# Nanobody design against a Cystobacterineae carrier domain-containing protein

The starting design was a 112-residue nanobody, modelled against a carrier domain-containing protein from Cystobacterineae. All structures and outcomes here came from computation, and none from an experiment.

Target sequence: MITMGTQAEKAGAANEVVDKLRQVVLEVLKLDISPRELSGDTNLYELGLESLNVVVLLTSIEKAFDIVIDVEDLSADLFSRWDDLAAFVESKVNGR

Starting nanobody: EVQLVESGGGLVQAGGSLRLSCVASGISYGLDFMAWYRQPPGNERDWVATISVENTYYADSVKGRFTVSRDNAKNTLYLQMNSLEPEDTATYYCWDIYKNIWGQGTLVTVSS

The predicted pose of the binder on its target:
């Protein structure tokens, strides 16, 4: 609904894409931490991301945001800094 | 089309309890990935709790006092709030994360 989205825009870029990504990551990695702890240089490998669950994470992101993530867009470094993952997902959602 | 309507807010004394409801209309898929947020007067919206198919998660400030649950037969998400404190005063919103749909909010006021 437009009302809540408008308030988020007015508050300046505490944007719903990053908040939604936080919820998806917490669910996939089964983390019992505040979503705000996913920020800055947070390294998902240190939080339990590994080869088996990274496929689940990518699939969950694609489903949650209705986007396609191509293998050619991926690098191991993408998950080592939260800001890099967040920027990547924002770019895909915005269609740039 | 999905609409979310929260209810159950009101005035309660510190130490008291309230149960909030969030009823979803038009949902044929259930309430698979939902959250509660709250916005204290004059402040930014804060995360309270999240419920997925398999798990629940809580902000540290409410852990042990609040319980999120759902009844898929009634398309209703619940937030049971116990041991309420004045700091819990806020408008509470439910959020369907996958659909990115928010309710209109229900006001909870906790008096000392």
């Amino acid at each position: 609904m437009i009302t809540m989205g408008t308030q988020a825009e007015k508050a300046g870029a505490a944007n719903e894409v990053v908040d939604k990504l936080r919820q998806v990551v917490l669910e996939v990695l089964k983390l019992d931490i505040s979503p705000r702890e996913l920020s800055g240089d947070t390294n998902l490998y240190e939080l339990g991301l590994e080869s088996l669950n990274v496929v689940v994470l990518l699939t969950s992101i694609e489903k949650a945001f209705d986007i396609v993530i191509d293998v050619e867009d991926l690098s191991a470094d993408l998950f080592s800094r939260w800001d890099d993952l967040a920027a990547f997902v924002e770019s895909k959602v915005n269609g740039r | 089309e999905v609409q979310l309507v929260e209810s159950g807010g009101g005035l309660v004394q510190a130490g008291g309890s309230l149960r909030l409801s969030c009823v979803a209309s038009g949902i044929s898929y259930g309430l698979d990935f939902m959250a509660w947020y709250r916005q204290p007067p004059g402040n930014e919206r804060d995360w309270v709790a999240t419920i997925s198919v398999e798990n629940t998660y809580y902000a540290d400030s409410v852990k042990g006092r609040f319980t999120v649950s759902r009844d898929n037969a009634k398309n209703t998400l619940y937030l049971q709030m116990n041991s309420l404190e004045p700091e819990d005063t806020a408008t509470y919103y439910c959020w369907d994360i996958y659909k990115n749909i928010w309710g209109q909010g229900t006001l909870v006021t906790v008096s000392s």

Numbering is sequential along each chain, with no antibody scheme applied. The nanobody lay across the target helix bearing Lys20, Gln23 and Glu27. Binder Phe33, Thr50, Trp95 and Ile97 packed along it, while binder Ser52 and Tyr57 hydrogen-bonded to target Glu27. Framework residues reached target Ser34, Pro35 and Arg36.

Each round mutated the baseline, the best nanobody so far, and was compared with it.

## Round 1: phenylalanine in place of Tyr57, phenylalanine in place of Ile97, lysine in place of Tyr98

Together these mutations were predicted to weaken binding. The variant had no reliable pose. Phe57 lacked the hydroxyl for a hydrogen bond to target Glu27, and Lys98 put a positive charge where tyrosine had rested on target Lys63 and Ala64, but neither could be singled out.

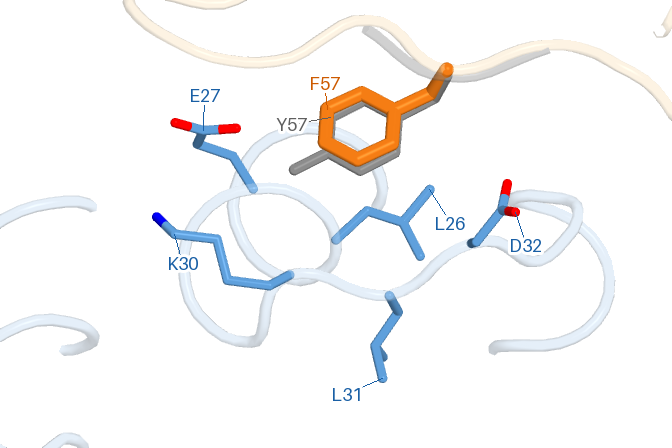
Phenylalanine in place of Tyr57, overlaid on the earlier pose near target Glu27 and Leu31, with the old side chain gray, the new one orange and target residues blue. Dashes in these pictures mark polar contacts in a single prediction; the text goes by what most predictions agree on, which may be fewer bonds.

## Round 2: glycine in place of Ser28, tyrosine in place of Asn55, arginine in place of Tyr57

This variant was far more likely to bind, by the model, and became the baseline. In CDR2, Tyr55 packed against target Lys30, which asparagine had only grazed. Long, flexible Arg57 exchanged tyrosine's contacts with target Glu27 and Leu31 for a hydrogen bond to Gln23 and packing on Leu26. Binder position 28 had no lasting contact in either form.

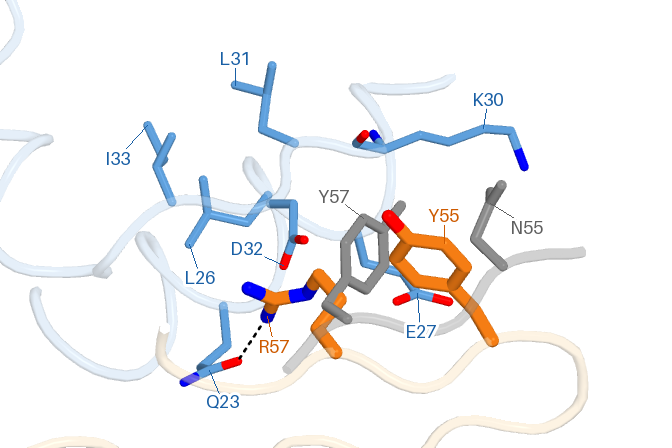
Arginine in place of Tyr57 and tyrosine in place of Asn55, with target Gln23, Leu26, Glu27 and Lys30.

## Round 3: alanine in place of Ser52, glutamine in place of Ile97, threonine in place of Ile101

The combination was expected to hurt badly. No dependable pose emerged. Ala52 could not keep serine's hydrogen bond to target Glu27, and Gln97 made a hydrophobic contact with target Gln23 polar; either may have mattered. Binder Ile101 had made no steady contact.

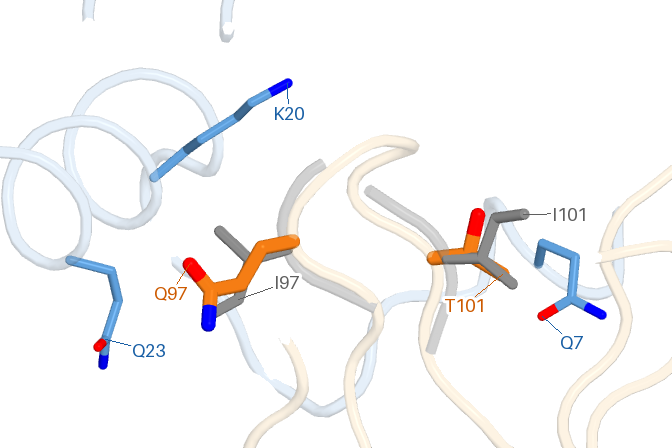
Glutamine in place of Ile97 and threonine in place of Ile101, overlaid on the earlier pose near target Gln7, Lys20 and Gln23.

## Round 4: asparagine in place of Tyr55

This reversal left predicted binding about the same, and the baseline kept tyrosine. Asn55 gave up the packing on target Lys30 and only brushed Glu27. The gain in round 2 therefore probably owed more to the other mutations, most plausibly Arg57 at the interface.

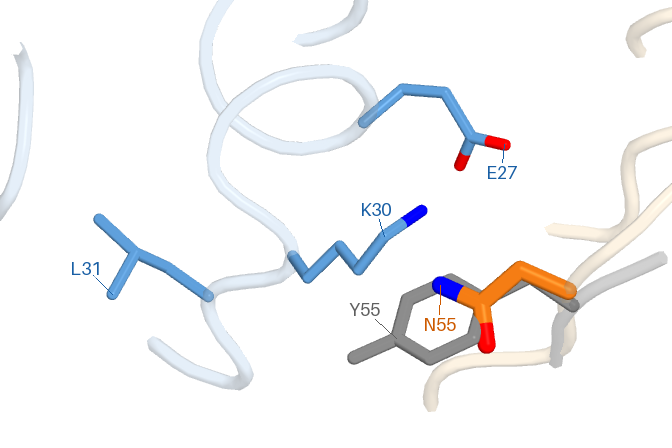
Asparagine in place of Tyr55, beside target Glu27, Lys30 and Leu31.

## Round 5: tryptophan in place of Tyr58, tyrosine in place of Trp95, arginine in place of Tyr98

The model rated this variant far less likely to bind. It could not be placed with confidence. In CDR3, Trp95 had covered target Asp19 and Lys20, and Tyr98 had packed on Ala64. A smaller ring and a positive charge near target lysines may have suited that patch poorly. Binder Tyr58 had scarcely reached target Asp32.

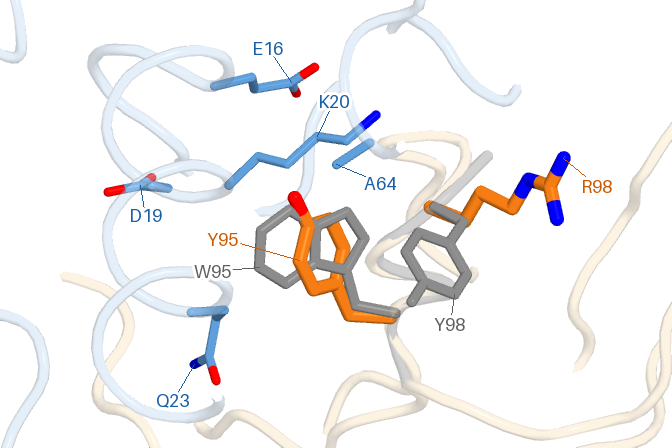
Arginine in place of Tyr98 and tyrosine in place of Trp95, overlaid on the earlier pose near target Asp19, Lys20 and Ala64.

## Round 6: aspartate in place of Glu54, isoleucine in place of Thr56, valine in place of Ile97

These mutations were predicted to strengthen binding and were carried forward. Unlike the glutamate, Asp54 formed a salt bridge with target Lys30, despite lying near negatively charged Glu27. Val97 kept the packing on target Gln23, and Ile56 made no steady contact.

The pose shifted, so credit could not be divided. Binder Tyr55 now packed on target Leu26 and hydrogen-bonded to the Leu26 and Leu31 backbone. Binder Arg57 left target Gln23 and Leu26, bonding to the backbone of Lys30 and Leu31 and forming a salt bridge with Asp32.

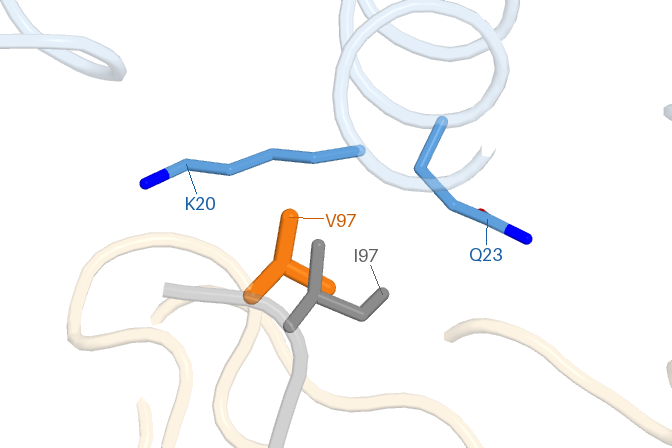
Valine in place of Ile97, beside target Lys20 and Gln23.

## Round 7: valine in place of Ser52, glutamine in place of Asp54, tyrosine in place of Trp95

Binding was predicted to weaken sharply. The pose was uncertain, but the mutations removed the hydroxyl that had bonded to target Glu27 and the charge that had paired with Lys30. They also shrank the ring lying over target Asp19 and Lys20.

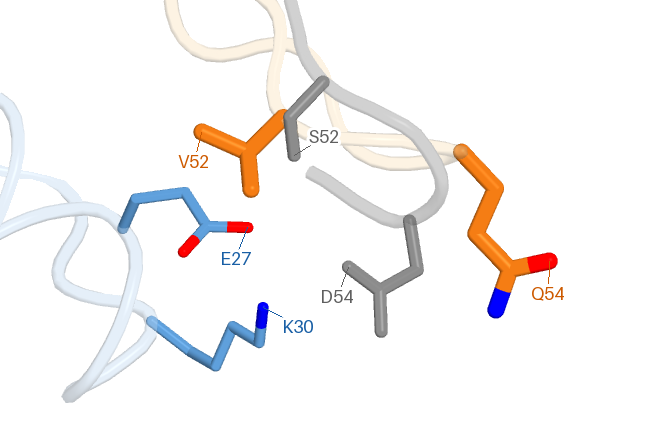
Valine in place of Ser52 and glutamine in place of Asp54, overlaid on the earlier pose near target Glu27 and Lys30.

## Round 8: histidine in place of Phe33, glutamine in place of Thr50, valine in place of Arg57

This set was expected to hurt greatly. No trustworthy pose was found. Val57 could not reproduce arginine's polar bonds to the target's Lys30–Asp32 loop. Near target Gln23, His33 was more polar and Gln50 longer than the residues they replaced, which may also have disturbed the fit.

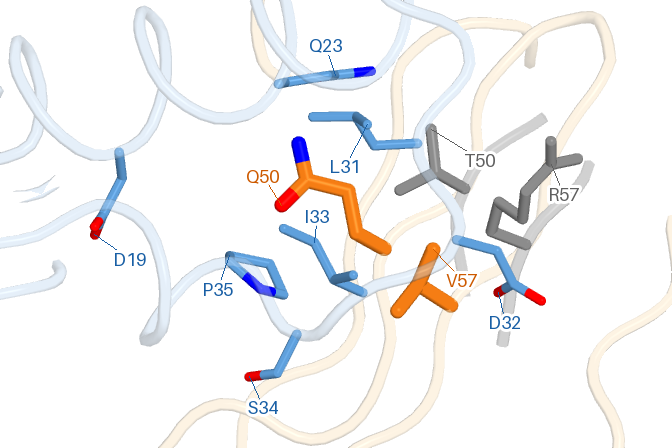
Valine in place of Arg57 and glutamine in place of Thr50, with target Gln23, Leu31 and Asp32.

## Round 9: tryptophan in place of Tyr55

This single mutation made the nanobody much less likely to bind, by the model. Trp55 still packed on target Leu26, Glu27 and Lys30, and added Leu31. However, tyrosine's hydrogen bonds to the target backbone disappeared, as did those of binder Arg57. The bulkier ring seems to have disrupted a network that packing could not replace.

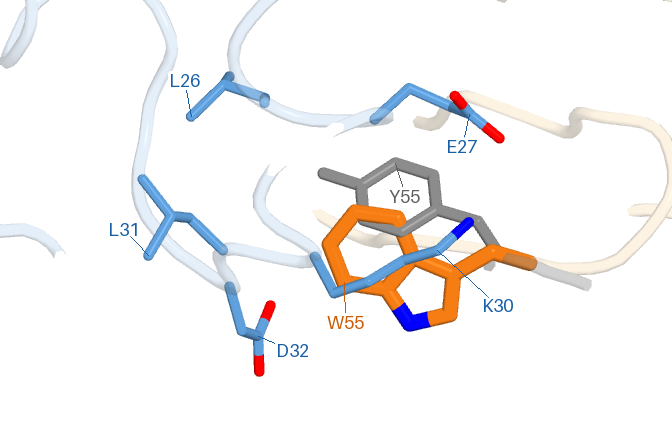
Tryptophan in place of Tyr55, among target Leu26, Glu27, Lys30 and Leu31.

## Round 10: tryptophan in place of Tyr98

A large weakening of binding was predicted. Local contacts did not explain it: Trp98 kept the backbone hydrogen bond to target Lys20 and the packing on Lys63 and Ala64. The pose shifted, though, and binder Asp54 lost its salt bridge to target Lys30 while binder Arg57 returned to Gln23 and Leu26. The larger ring may have unsettled CDR2 from a distance.

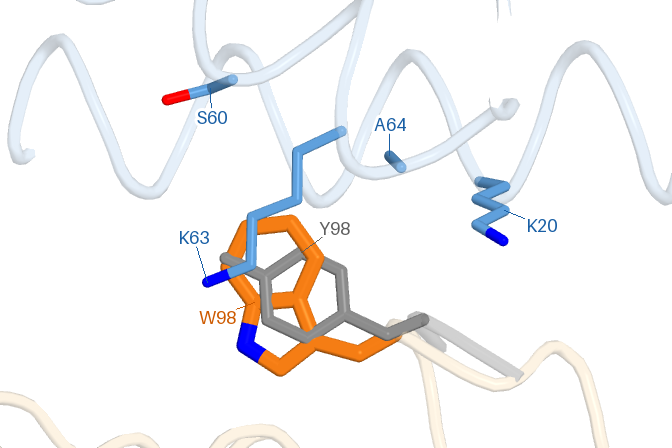
Tryptophan in place of Tyr98, with target Lys20, Ser60, Lys63 and Ala64.

## Round 11: alanine in place of Phe33, asparagine in place of Asp54, phenylalanine in place of Trp95

These mutations were expected to hurt severely. The model settled on no clear pose. Ala33 and Phe95 offered less surface to the target helix between Asp19 and Glu27, and neutral Asn54 could not form a salt bridge with target Lys30. Any of these could have contributed.

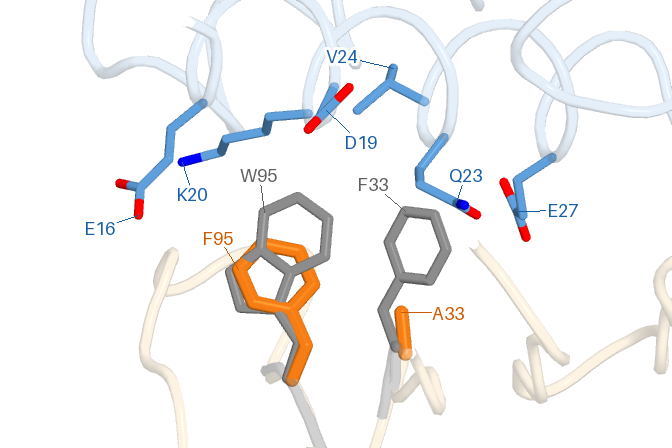
Phenylalanine in place of Trp95 and alanine in place of Phe33, overlaid on the earlier pose near target Asp19, Lys20, Gln23 and Glu27.

## Round 12: glycine in place of Tyr55, leucine in place of Tyr98, leucine in place of Lys99

By the model, binding became far less likely. The variant lacked a convincing pose. It had lost the rings that packed near target Lys30 and Lys63, a likelier cause than replacing binder Lys99, which had no steady contact.

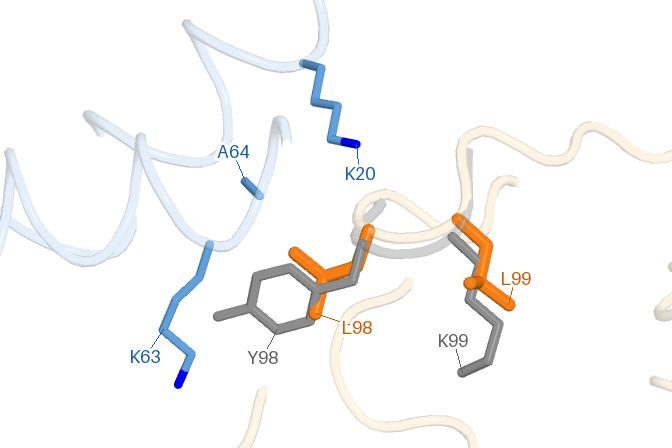
Leucine in place of both Tyr98 and Lys99, near target Lys20, Lys63 and Ala64.

## Round 13: leucine in place of Phe33, serine in place of Tyr55, tyrosine in place of Val97

The trio was predicted to weaken binding greatly. With no firm pose, the cause remained open. Ser55 was probably too short to bridge target Leu26 and Leu31, Tyr97 may have crowded Gln23, and Leu33 changed the shape presented to the same helix.

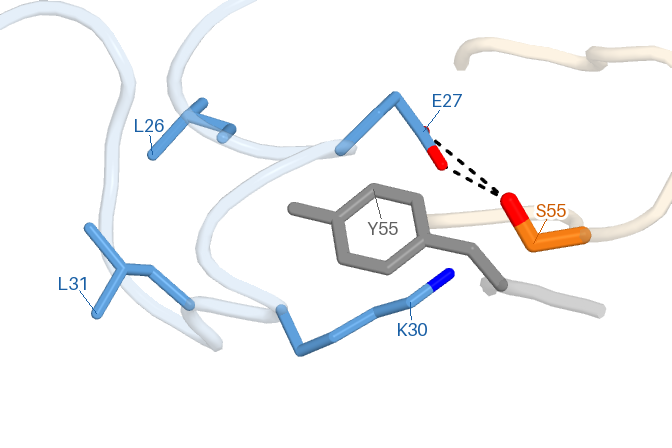
Serine in place of Tyr55, near target Leu26, Glu27, Lys30 and Leu31.

## Round 14: asparagine in place of Tyr55, aspartate in place of Arg57, tryptophan in place of Tyr98

This combination was expected to hurt substantially. Its pose was unresolved. Asp57 reversed the charge facing target Asp32, and Trp98 had already fared poorly alone. Asn55 had been tolerated in round 4, but that was before tyrosine gained its bonds to the target backbone.

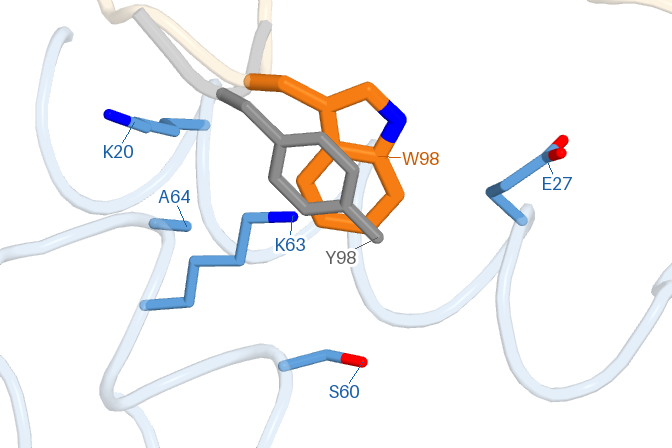
Tryptophan in place of Tyr98, near target Lys20, Ser60, Lys63 and Ala64.

## Round 15: lysine in place of Phe33

The variant was far less likely to bind, according to the model. It yielded no secure pose. Phenylalanine had packed on target Gln23, Val24 and Glu27, so this CDR1 position apparently disfavored a positive charge, even with a glutamate nearby.

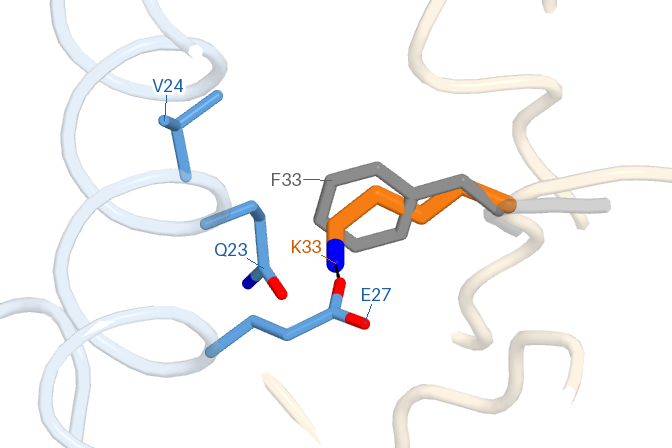
Lysine in place of Phe33, near target Gln23, Val24 and Glu27.

## Round 16: glutamate in place of Arg57

The charge reversal was predicted to weaken binding. Glu57 still touched target Asp32, but like charges now faced each other, and arginine's hydrogen bonds to the Lys30 and Leu31 backbone were gone. Both changes probably contributed.

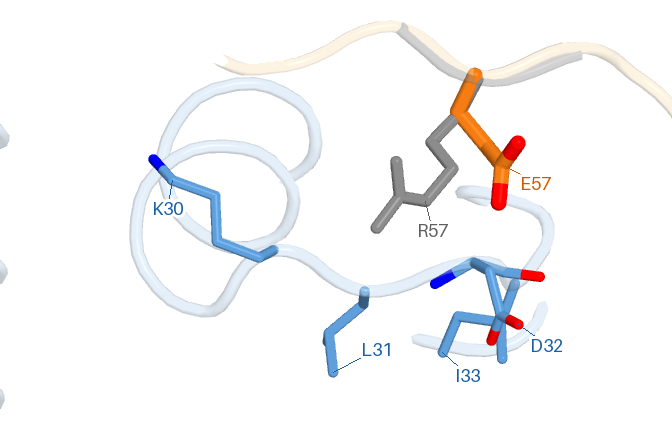
Glutamate in place of Arg57, beside target Lys30, Leu31 and Asp32.

## Round 17: leucine in place of Phe33

This mutation was expected to help and was kept. Leu33 stayed against target Gln23 and Glu27 but no longer touched Val24. Binder Tyr98 gained packing on target Val24 and Ser60, and binder Asp32 formed a salt bridge with target Lys63. A smaller hydrophobic residue may have let its neighbors settle closer. The result also pointed to Ser55 or Tyr97 as the trouble in round 13.

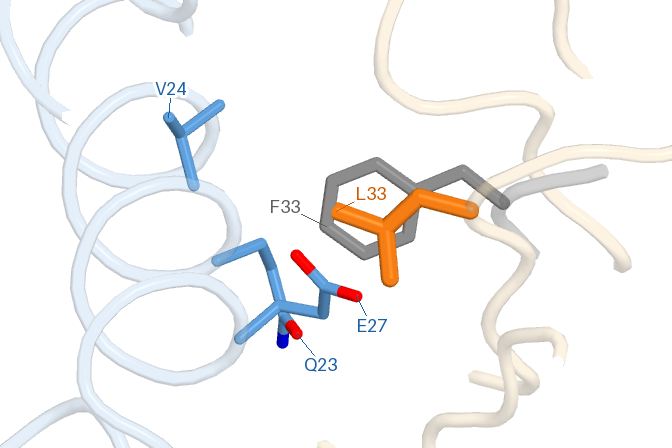
Leucine in place of Phe33, beside target Gln23, Val24 and Glu27.

## The final design

The round 17 design was the best overall, with a confidently modelled interface and far stronger predicted binding than the start. It carried Gly28, Leu33, Asp54, Tyr55, Ile56, Arg57 and Val97.

Final nanobody: EVQLVESGGGLVQAGGSLRLSCVASGIGYGLDLMAWYRQPPGNERDWVATISVDYIRYADSVKGRFTVSRDNAKNTLYLQMNSLEPEDTATYYCWDVYKNIWGQGTLVTVSS

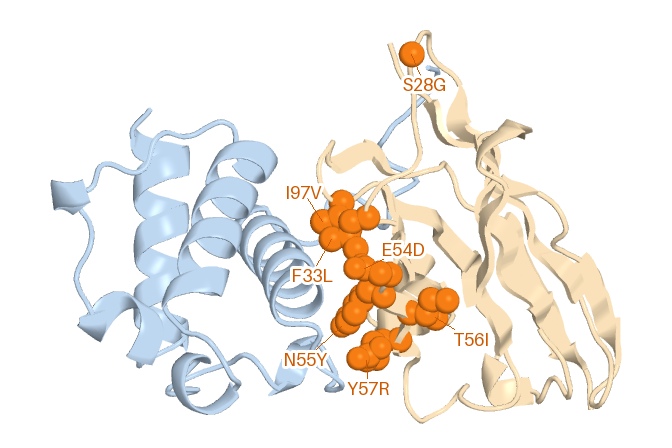
The final complex, with the target pale blue, the binder pale orange and side chains that differ from the start as orange spheres.

## What this target wants from a binder

Along the target helix, the predictions favored hydrophobic packing, with leucine at binder position 33, valine at 97 and tryptophan at 95. Small hydroxyl residues at binder positions 50 and 52 hydrogen-bonded to target Gln23 and Glu27. The preferences at 50, 52, 95 and 97 rested only on combined mutations.

At the target's Lys30–Asp32 loop, the predictions favored complementary charges and hydrogen bonds to the backbone, supplied by binder Asp54, Tyr55 and Arg57. Near target Lys63 and Ala64, they favored tyrosine at binder position 98.

The predictions argued against lysine at binder position 33, a negative charge at 57, and enlarging either Tyr55 or Tyr98 to tryptophan, which kept local packing but cost polar bonds across the interface.